Student: The target is the energy transducer TonB from a Gemmatimonadota bacterium, possibly just one domain of it.

Its sequence is: MWDQDIEGQTLLRVRVNDVGRVDDVEIMQSSGHPALDTAAVRGARSLRFEPARRNGKRIEVWAQVPVEFSKQAQPGGGDRY

The starting antibody Fv is: VH: EVQLQQSGTVLARPGASVKMSCEASGYTSTVVEIHWVKQRPGQGLEWIGAIALYSGLISYIQKFKGKAKLTAVTSTTSVYMELSSLTNEDSAVYYCTLWDLSTGREYWGQGTLVTVSA VL: EIVLTQSPVTLSVTPGDSVSLSCRASRDVNNYFHWFQQTSHESPRLLIKYADERASGIPSRFSGSGSGTDFTLSINSVETEDFGMYFCQQDGGFIATFGGGTKLEIK

Co-folded model of the target and the binder:
Amino acid sequence: MWDQDIEGQTLLRVRVNDVGRVDDVEIMQSSGHPALDTAAVRGARSLRFEPARRNGKRIEVWAQVPVEFSKQAQPGGGDRY
Amino acid sequence: EVQLQQSGTVLARPGASVKMSCEASGYTSTVVEIHWVKQRPGQGLEWIGAIALYSGLISYIQKFKGKAKLTAVTSTTSVYMELSSLTNEDSAVYYCTLWDLSTGREYWGQGTLVTVSA
Amino acid sequence: EIVLTQSPVTLSVTPGDSVSLSCRASRDVNNYFHWFQQTSHESPRLLIKYADERASGIPSRFSGSGSGTDFTLSINSVETEDFGMYFCQQDGGFIATFGGGTKLEIK
Repeated sequence: MWDQDIEGQTLLRVRVNDVGRVDDVEIMQSSGHPALDTAAVRGARSLRFEPARRNGKRIEVWAQVPVEFSKQAQPGGGDRY
Repeated sequence: EVQLQQSGTVLARPGASVKMSCEASGYTSTVVEIHWVKQRPGQGLEWIGAIALYSGLISYIQKFKGKAKLTAVTSTTSVYMELSSLTNEDSAVYYCTLWDLSTGREYWGQGTLVTVSA
Repeated sequence: EIVLTQSPVTLSVTPGDSVSLSCRASRDVNNYFHWFQQTSHESPRLLIKYADERASGIPSRFSGSGSGTDFTLSINSVETEDFGMYFCQQDGGFIATFGGGTKLEIK
């Protein structure tokens, strides 16, 4: 029964530059599934943020981005058998 | 610095198979993909397939399923593509590319020329 | 498969002109969309990634725009080294396709 409630999560750290684009992605904590982690990183590359500001100036920051995966549909590579 | 070194020119006969290599070096990211691209003379670019090195997953565009086979050696940074049942339509330059998904940077090999003739 | 249709097929311009190249996807690709340049017999190079981000080392005269299905590559003040082929690519879902290309040639 507990397998119905298991969720995969990849914890990312993304560097958001001063124009709101992601220019680096690090896996902080693996989901335990490399395919899910790869999908998370690929998804993060496309993210857009409002630039962070300090006293009105745009700044570069690192943000943590948890990526949750459900059992529904996994965008998959060919190796699933 | 990232470098992709591809194997040399192949001369082959129709019906044969060819296996070419792409050796990637100098990348530091864990999440990288190697993609393969075909270009016939005077033609555009055709995407063939990719292998995600971190997960081992492989994908192909439909046209190349059964035609191309991608493999990687786990103890090295080499990726291979095998083309089977060669015809004149397979005469092309074949590029490997590396996508570093962490940095969003992308790199190209120098290409491998395959010529299929009777 | 997602089909990318580039237009025009050929664009003839004089150095210093500003131009736009178009690429339309048959389905929504969000911003998983890239532009490549091939100006000689050498390998292509990435110009614009994720619709609007210049790749490392790409001059600021190149810019990209669009999302979903309609994308544009703009070249402000074409230089002589810019003549060649331009290809669009989508890669959302671990399967990619290229457009047929636009040839940028000197008038």

Where does it sit?

Tutor: On a helical stretch from target P34 to S46, a strand from D23 to I27, and loop residues including R21 and R48. Numbering is sequential along each chain, with no antibody scheme. Every structure and effect here comes from a model's prediction of the interface, not from measurement.

Student: What happens with heavy-chain L to Q at position 101 and S to V at position 102?

Tutor: That mutant ranks worse than the start. Heavy-chain S102 hydrogen-bonds to target V25 and R45, while L101 grazes the helix. The mutant docks differently, with Q101 against target L47 and V102 against W2, A39 and V67. Neither substitution can be blamed alone.

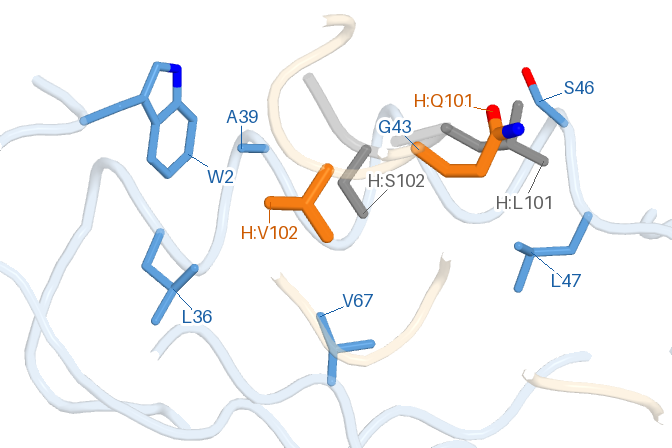
Heavy-chain L to Q at position 101 and S to V at position 102 near target W2, A39, L47 and V67, with the old binder overlaid on the new pose, old side chains gray, new ones orange and target residues blue. Throughout, dashed lines are the polar contacts of just the one model drawn; some don't hold up in repeat predictions, and the text doesn't count them.

Student: And heavy-chain A to D at position 52 with G to D at position 56?

Tutor: This is a better predicted binder and becomes the running best. Heavy-chain A52 has no lasting target contact, whereas D52 rests against target T38 and hydrogen-bonds to it, although heavy-chain V31 loses target V41. Position 56 makes no stable contact either way. A carboxylate suits threonine's hydroxyl, but the two substitutions are not separated.

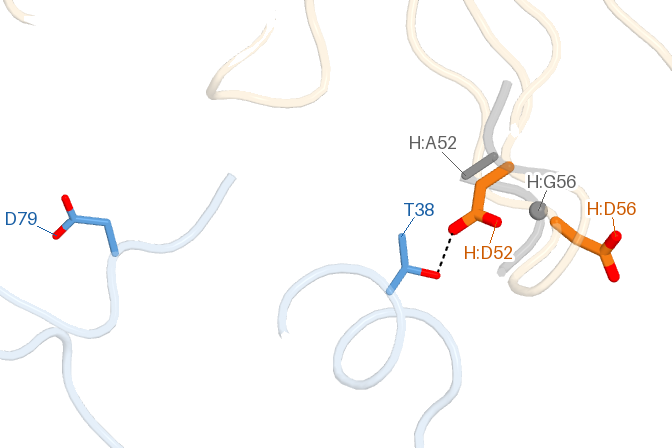
Heavy-chain A to D at position 52 and G to D at position 56, with target T38 and D79.

Student: What about heavy-chain T to I at position 103 with light-chain Y to R at position 50?

Tutor: Predicted affinity is lower. Heavy-chain I103 lacks the backbone hydrogen bond that T103 makes to target R45. Light-chain Y50 lies against R45 and bonds through its backbone to target R48; arginine instead puts positive charge beside R45, probably repelling it. Light-chain N31 also loses target S46.

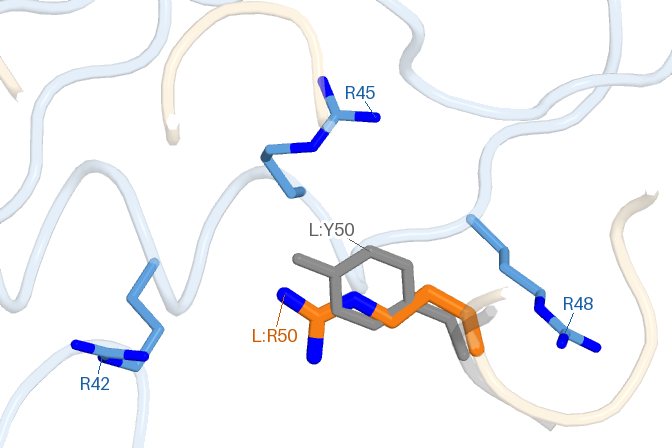
Light-chain Y to R at position 50, with target R42, R45 and R48.

Student: Heavy-chain G to A at position 104, plus light-chain G to R at position 92?

Tutor: The pair is predicted to be harmful. Heavy-chain A104 skims target R45 as glycine does, but neighbouring T103 loses its bond to R45. Light-chain R92 gives up glycine's faint contact with target R42. The loops may need glycine's flexibility.

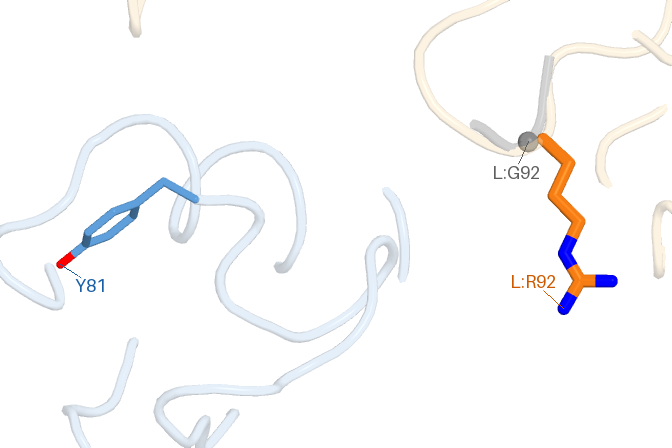
Light-chain G to R at position 92, with target Y81.

Student: Suppose light-chain G to R at position 92 comes with heavy-chain T to Y at position 103.

Tutor: That ranks far worse than the running best. Heavy-chain Y103 leans on target D24 instead of bonding to R45, and light-chain Y32 loses its packing against target R42. A new salt bridge from light-chain E53 to target R21 apparently cannot compensate.

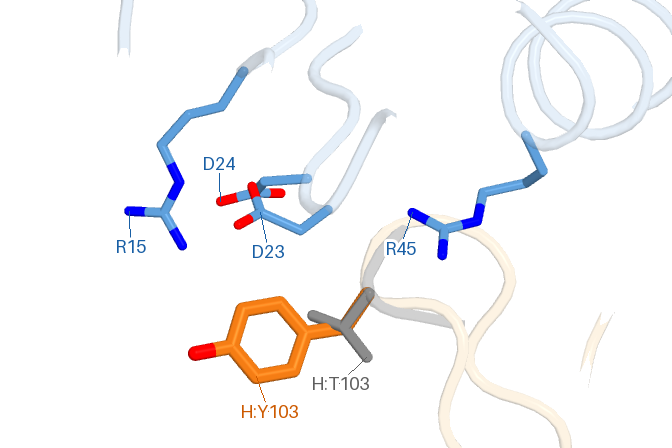
Heavy-chain T to Y at position 103, with target R15, D23, D24 and R45.

Student: How does heavy-chain G to E at position 104 fare with light-chain N to T at position 31?

Tutor: It is a far poorer predicted binder. Beforehand, heavy-chain G104 brushes target R45, and light-chain N31 touches target S46 and hydrogen-bonds to its backbone. The mutant cannot be placed reliably, so there are no new contacts to explain the drop.

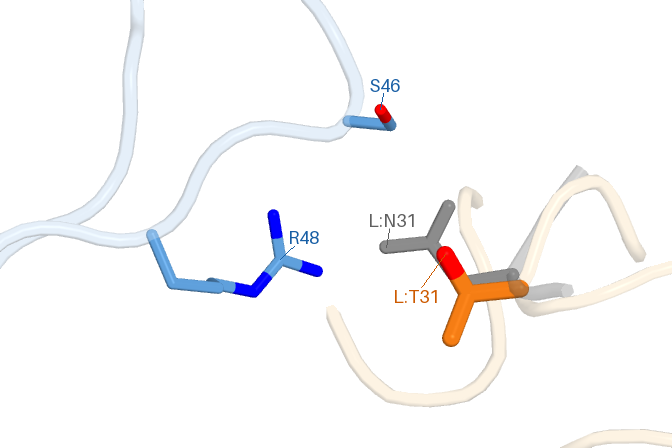
Light-chain N to T at position 31, overlaid on the earlier pose beside target S46 and R48.

Student: What of light-chain Y to L at position 32 and D to G at position 52?

Tutor: The mutant ranks worse. Light-chain Y32 nestles against target R42 and S46, hydrogen-bonding to both, and light-chain D52 forms salt bridges with target R21 and R48. Afterwards the antibody sits differently: L32 meets target I27, P34 and D37, and G52 holds nothing steadily. Losing those polar anchors may allow the shift.

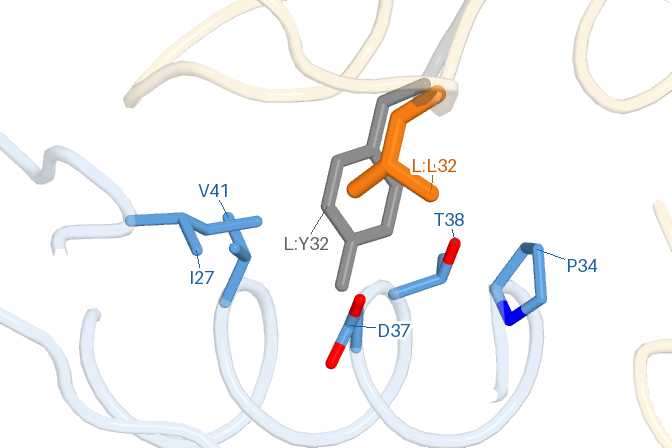
Light-chain Y to L at position 32 near target I27, P34 and D37, with the old binder overlaid on the new pose.

Student: And light-chain D to A at position 52 alone?

Tutor: Predicted affinity is much lower, and no reliable docking emerges. Alanine cannot pair with target R21 and R48 as aspartate does, which suggests those salt bridges help hold the antibody in place.

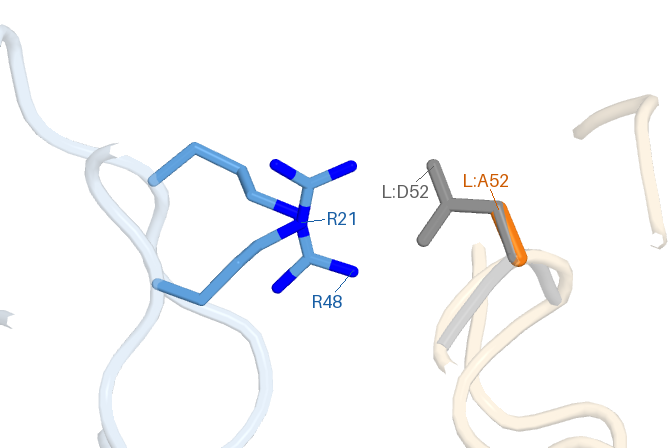
Light-chain D to A at position 52, overlaid on the earlier pose beside target R21 and R48.

Student: What does heavy-chain L to D at position 101 do?

Tutor: It is predicted to be very harmful. Leucine only grazes target T38, V41, R42 and R45, yet with aspartate the placement becomes uncertain. Despite the nearby arginines, this spot may need a nonpolar filler, since stripping water from a carboxylate is costly.

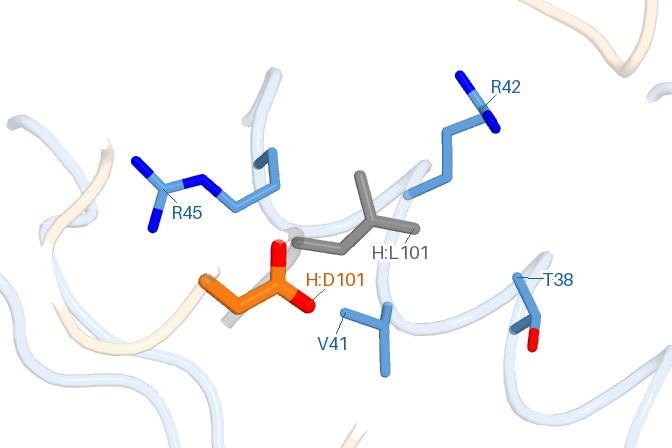
Heavy-chain L to D at position 101, overlaid on the earlier pose beside target T38, V41, R42 and R45.

Student: How about light-chain Y to Q at position 32 and E to Q at position 53?

Tutor: Predicted affinity is higher, so both join the running best. Light-chain Q32 keeps tyrosine's hydrogen bonds to target S46 and the R42 backbone with less bulk, and Q53 rests on target R21 as glutamate does. Light-chain F94 gains contact with R42, while light-chain D91 loses its salt bridge there and Y50 its bond to target R48. The fit around R42 may improve, but neither substitution is isolated.

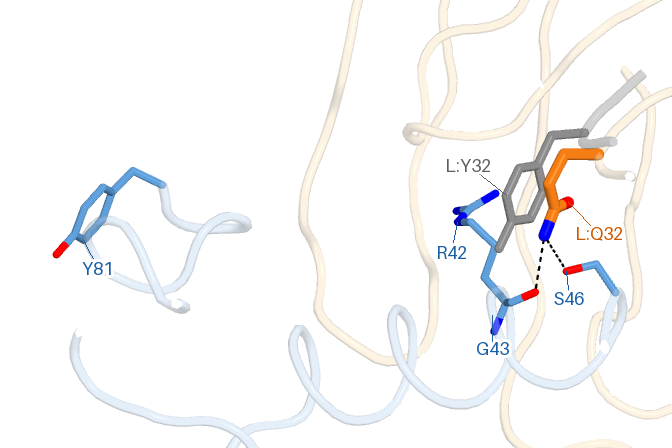
Light-chain Y to Q at position 32, with target R42, G43 and S46.

Student: Heavy-chain S to T at position 55?

Tutor: It ranks far worse. Both residues sit against target P34 and A35, but packing disappears between heavy-chain D52 and target T38, light-chain Y50 and target S46, and light-chain F94 and target R42. The extra methyl group may nudge the antibody away from the helix.

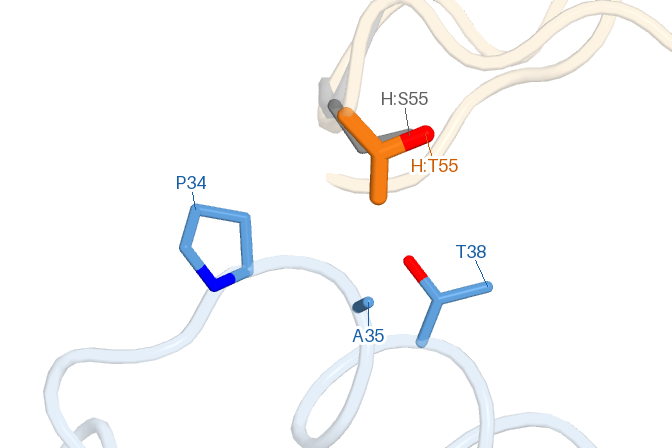
Heavy-chain S to T at position 55, with target P34, A35 and T38.

Student: What follows from heavy-chain G to D at position 104 and light-chain D to G at position 91?

Tutor: A much poorer predicted binder. Heavy-chain G104 and light-chain D91 lightly touch target R45 and R42 respectively, and neither replacement keeps a stable contact. Light-chain Q32 also loses its bond to the R42 backbone. Adding an acid near an arginine does not guarantee a salt bridge.

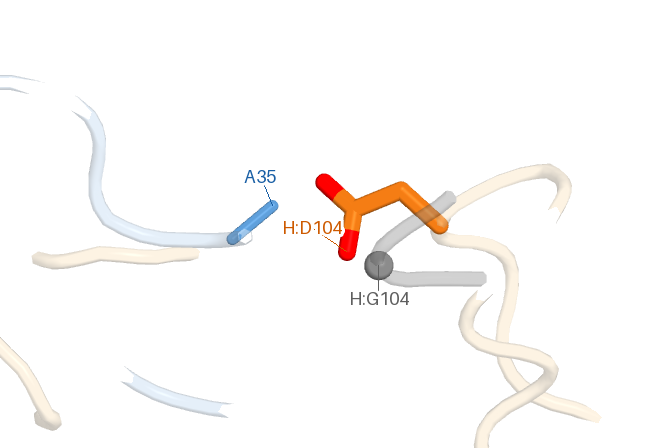
Heavy-chain G to D at position 104 with target A35, the old binder overlaid on the new pose.

Student: And light-chain D to N at position 52?

Tutor: Predicted affinity is far lower. Salt bridges to target R21 and R48 give way to a hydrogen bond with R48. Asparagine is about aspartate's size but neutral, so, taken with alanine and glycine, it points to a need for negative charge.

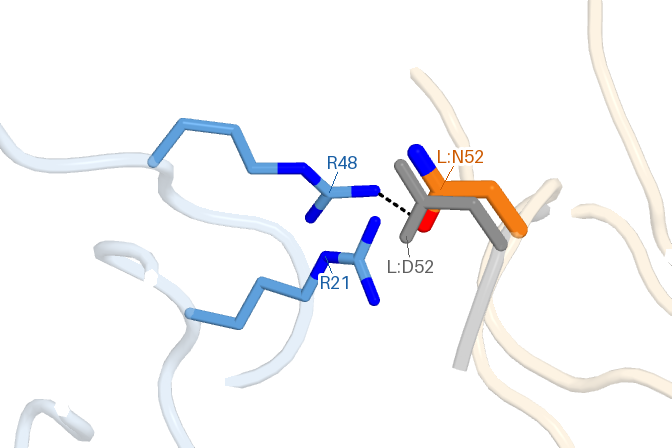
Light-chain D to N at position 52, with target R21 and R48.

Student: What about light-chain K to W at position 49?

Tutor: That is predicted to be harmful. This framework lysine lies close to target R45, positive beside positive. Tryptophan removes that charge but hardly reaches R45, and light-chain Y50 loses target S46. Perhaps the bulky ring disturbs its neighbour.

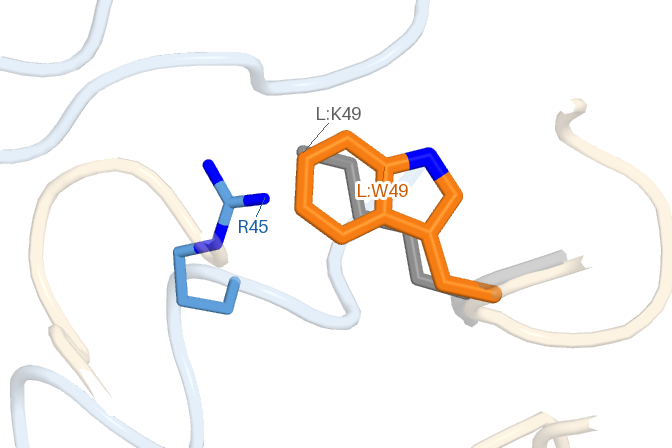
Light-chain K to W at position 49, with target R45.

Student: Heavy-chain S to T at position 55, together with light-chain Q to F at position 32?

Tutor: This mutant ranks far worse. Light-chain F32 still touches target S46 but cannot supply glutamine's hydrogen bonds. Heavy-chain T55 stays on target P34 and A35, and heavy-chain D52 again loses packing against target T38. Threonine alone ranks far worse too, so phenylalanine's share is unclear.

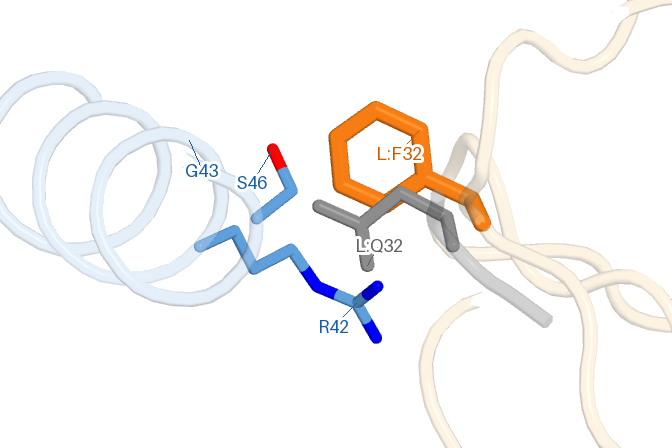
Light-chain Q to F at position 32, with target R42, G43 and S46.

Student: And heavy-chain S to W at position 55 with light-chain F to W at position 94?

Tutor: Together they give a far poorer predicted binder. Heavy-chain W55 keeps target P34 but loses A35, and light-chain W94 loses phenylalanine's contact with target R42. Heavy-chain Y54 lets go of target I27 and D37, although heavy-chain V31 regains target V41. Crowding by either ring is plausible.

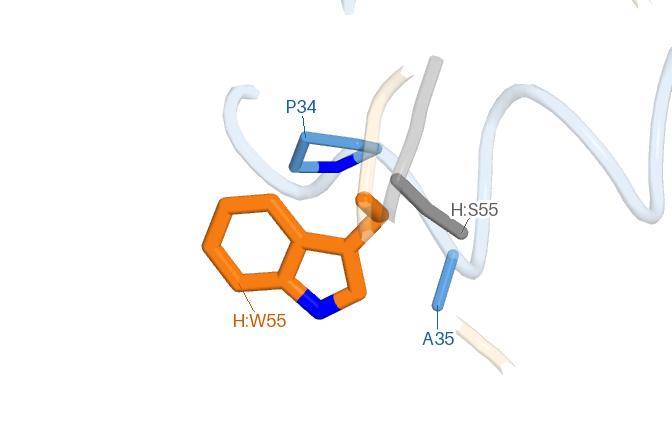
Heavy-chain S to W at position 55, with target P34 and A35.

Student: What happens with heavy-chain E to Q at position 33 and L to R at position 57?

Tutor: Predicted affinity is much lower. The salt bridge from heavy-chain E33 to target R42 becomes a hydrogen bond, while heavy-chain R57 touches target A35 as leucine does. Light-chain Q32 loses its bond to target S46, and F94 its contact with R42. Both substitutions make the binder more positive, which probably suits this arginine-rich site poorly.

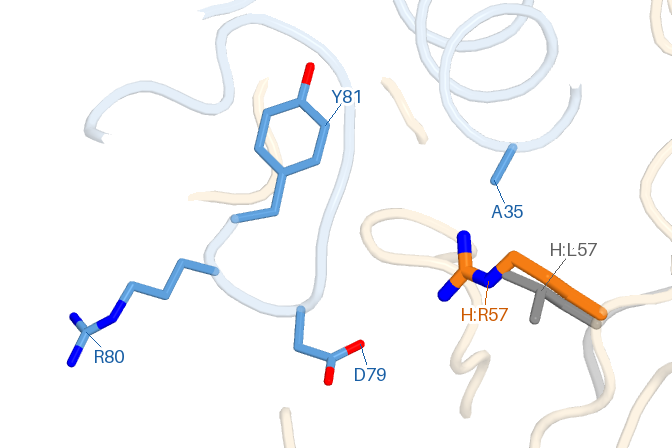
Heavy-chain L to R at position 57, with target A35, D79, R80 and Y81.

Student: How does heavy-chain S to N at position 102 fare?

Tutor: It is predicted to be helpful and joins the running best. Like serine, asparagine hydrogen-bonds to the target V25 backbone through both its side chain and its backbone, and its backbone also bonds to target R45. Heavy-chain V31 regains target V41. The longer polar side chain may seat the loop better, though its unchanged contacts do not explain the gain.

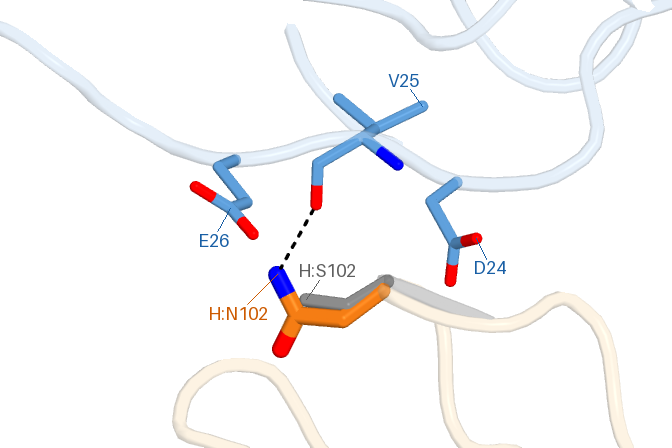
Heavy-chain S to N at position 102, with target D24, V25 and E26.

Student: Which design is best overall?

Tutor: The one carrying heavy-chain D52, D56 and N102 with light-chain Q32 and Q53. It ranks far better than the start, and its interface is predicted with confidence.

Its sequence is: VH: EVQLQQSGTVLARPGASVKMSCEASGYTSTVVEIHWVKQRPGQGLEWIGAIDLYSDLISYIQKFKGKAKLTAVTSTTSVYMELSSLTNEDSAVYYCTLWDLNTGREYWGQGTLVTVSA VL: EIVLTQSPVTLSVTPGDSVSLSCRASRDVNNQFHWFQQTSHESPRLLIKYADQRASGIPSRFSGSGSGTDFTLSINSVETEDFGMYFCQQDGGFIATFGGGTKLEIK

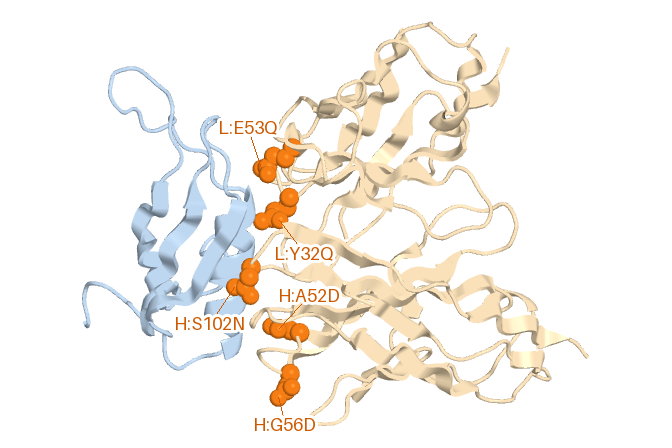
The whole final complex, with the target pale blue, the binder pale orange and side chains that differ from the start as orange spheres.

Student: So what does this target want from a binder?

Tutor: The predictions favor acids paired with its arginines: most clearly light-chain D52 with target R21 and R48, and probably heavy-chain E33 with R42. They also favor polar hydrogen-bonding partners: heavy-chain N102 at the target V25 backbone and, on evidence from paired substitutions, heavy-chain D52 at target T38 and light-chain Q32 at target R42 and S46.

For packing, they favor a small serine at heavy-chain position 55 against target P34 and A35, and nonpolar heavy-chain L101 against R42. Aromatic rings complete the modelled interface: heavy-chain Y54 on target I27, P34 and D37, light-chain Y50 on target R45 and S46, and light-chain F94 on target R42.

The predictions argue against neutralizing light-chain D52, enlarging heavy-chain S55, putting aspartate at heavy-chain position 101, or putting tryptophan at light-chain position 49. Less certainly, because those substitutions come in pairs, they also disfavor adding arginines or replacing heavy-chain T103 or G104 with something larger.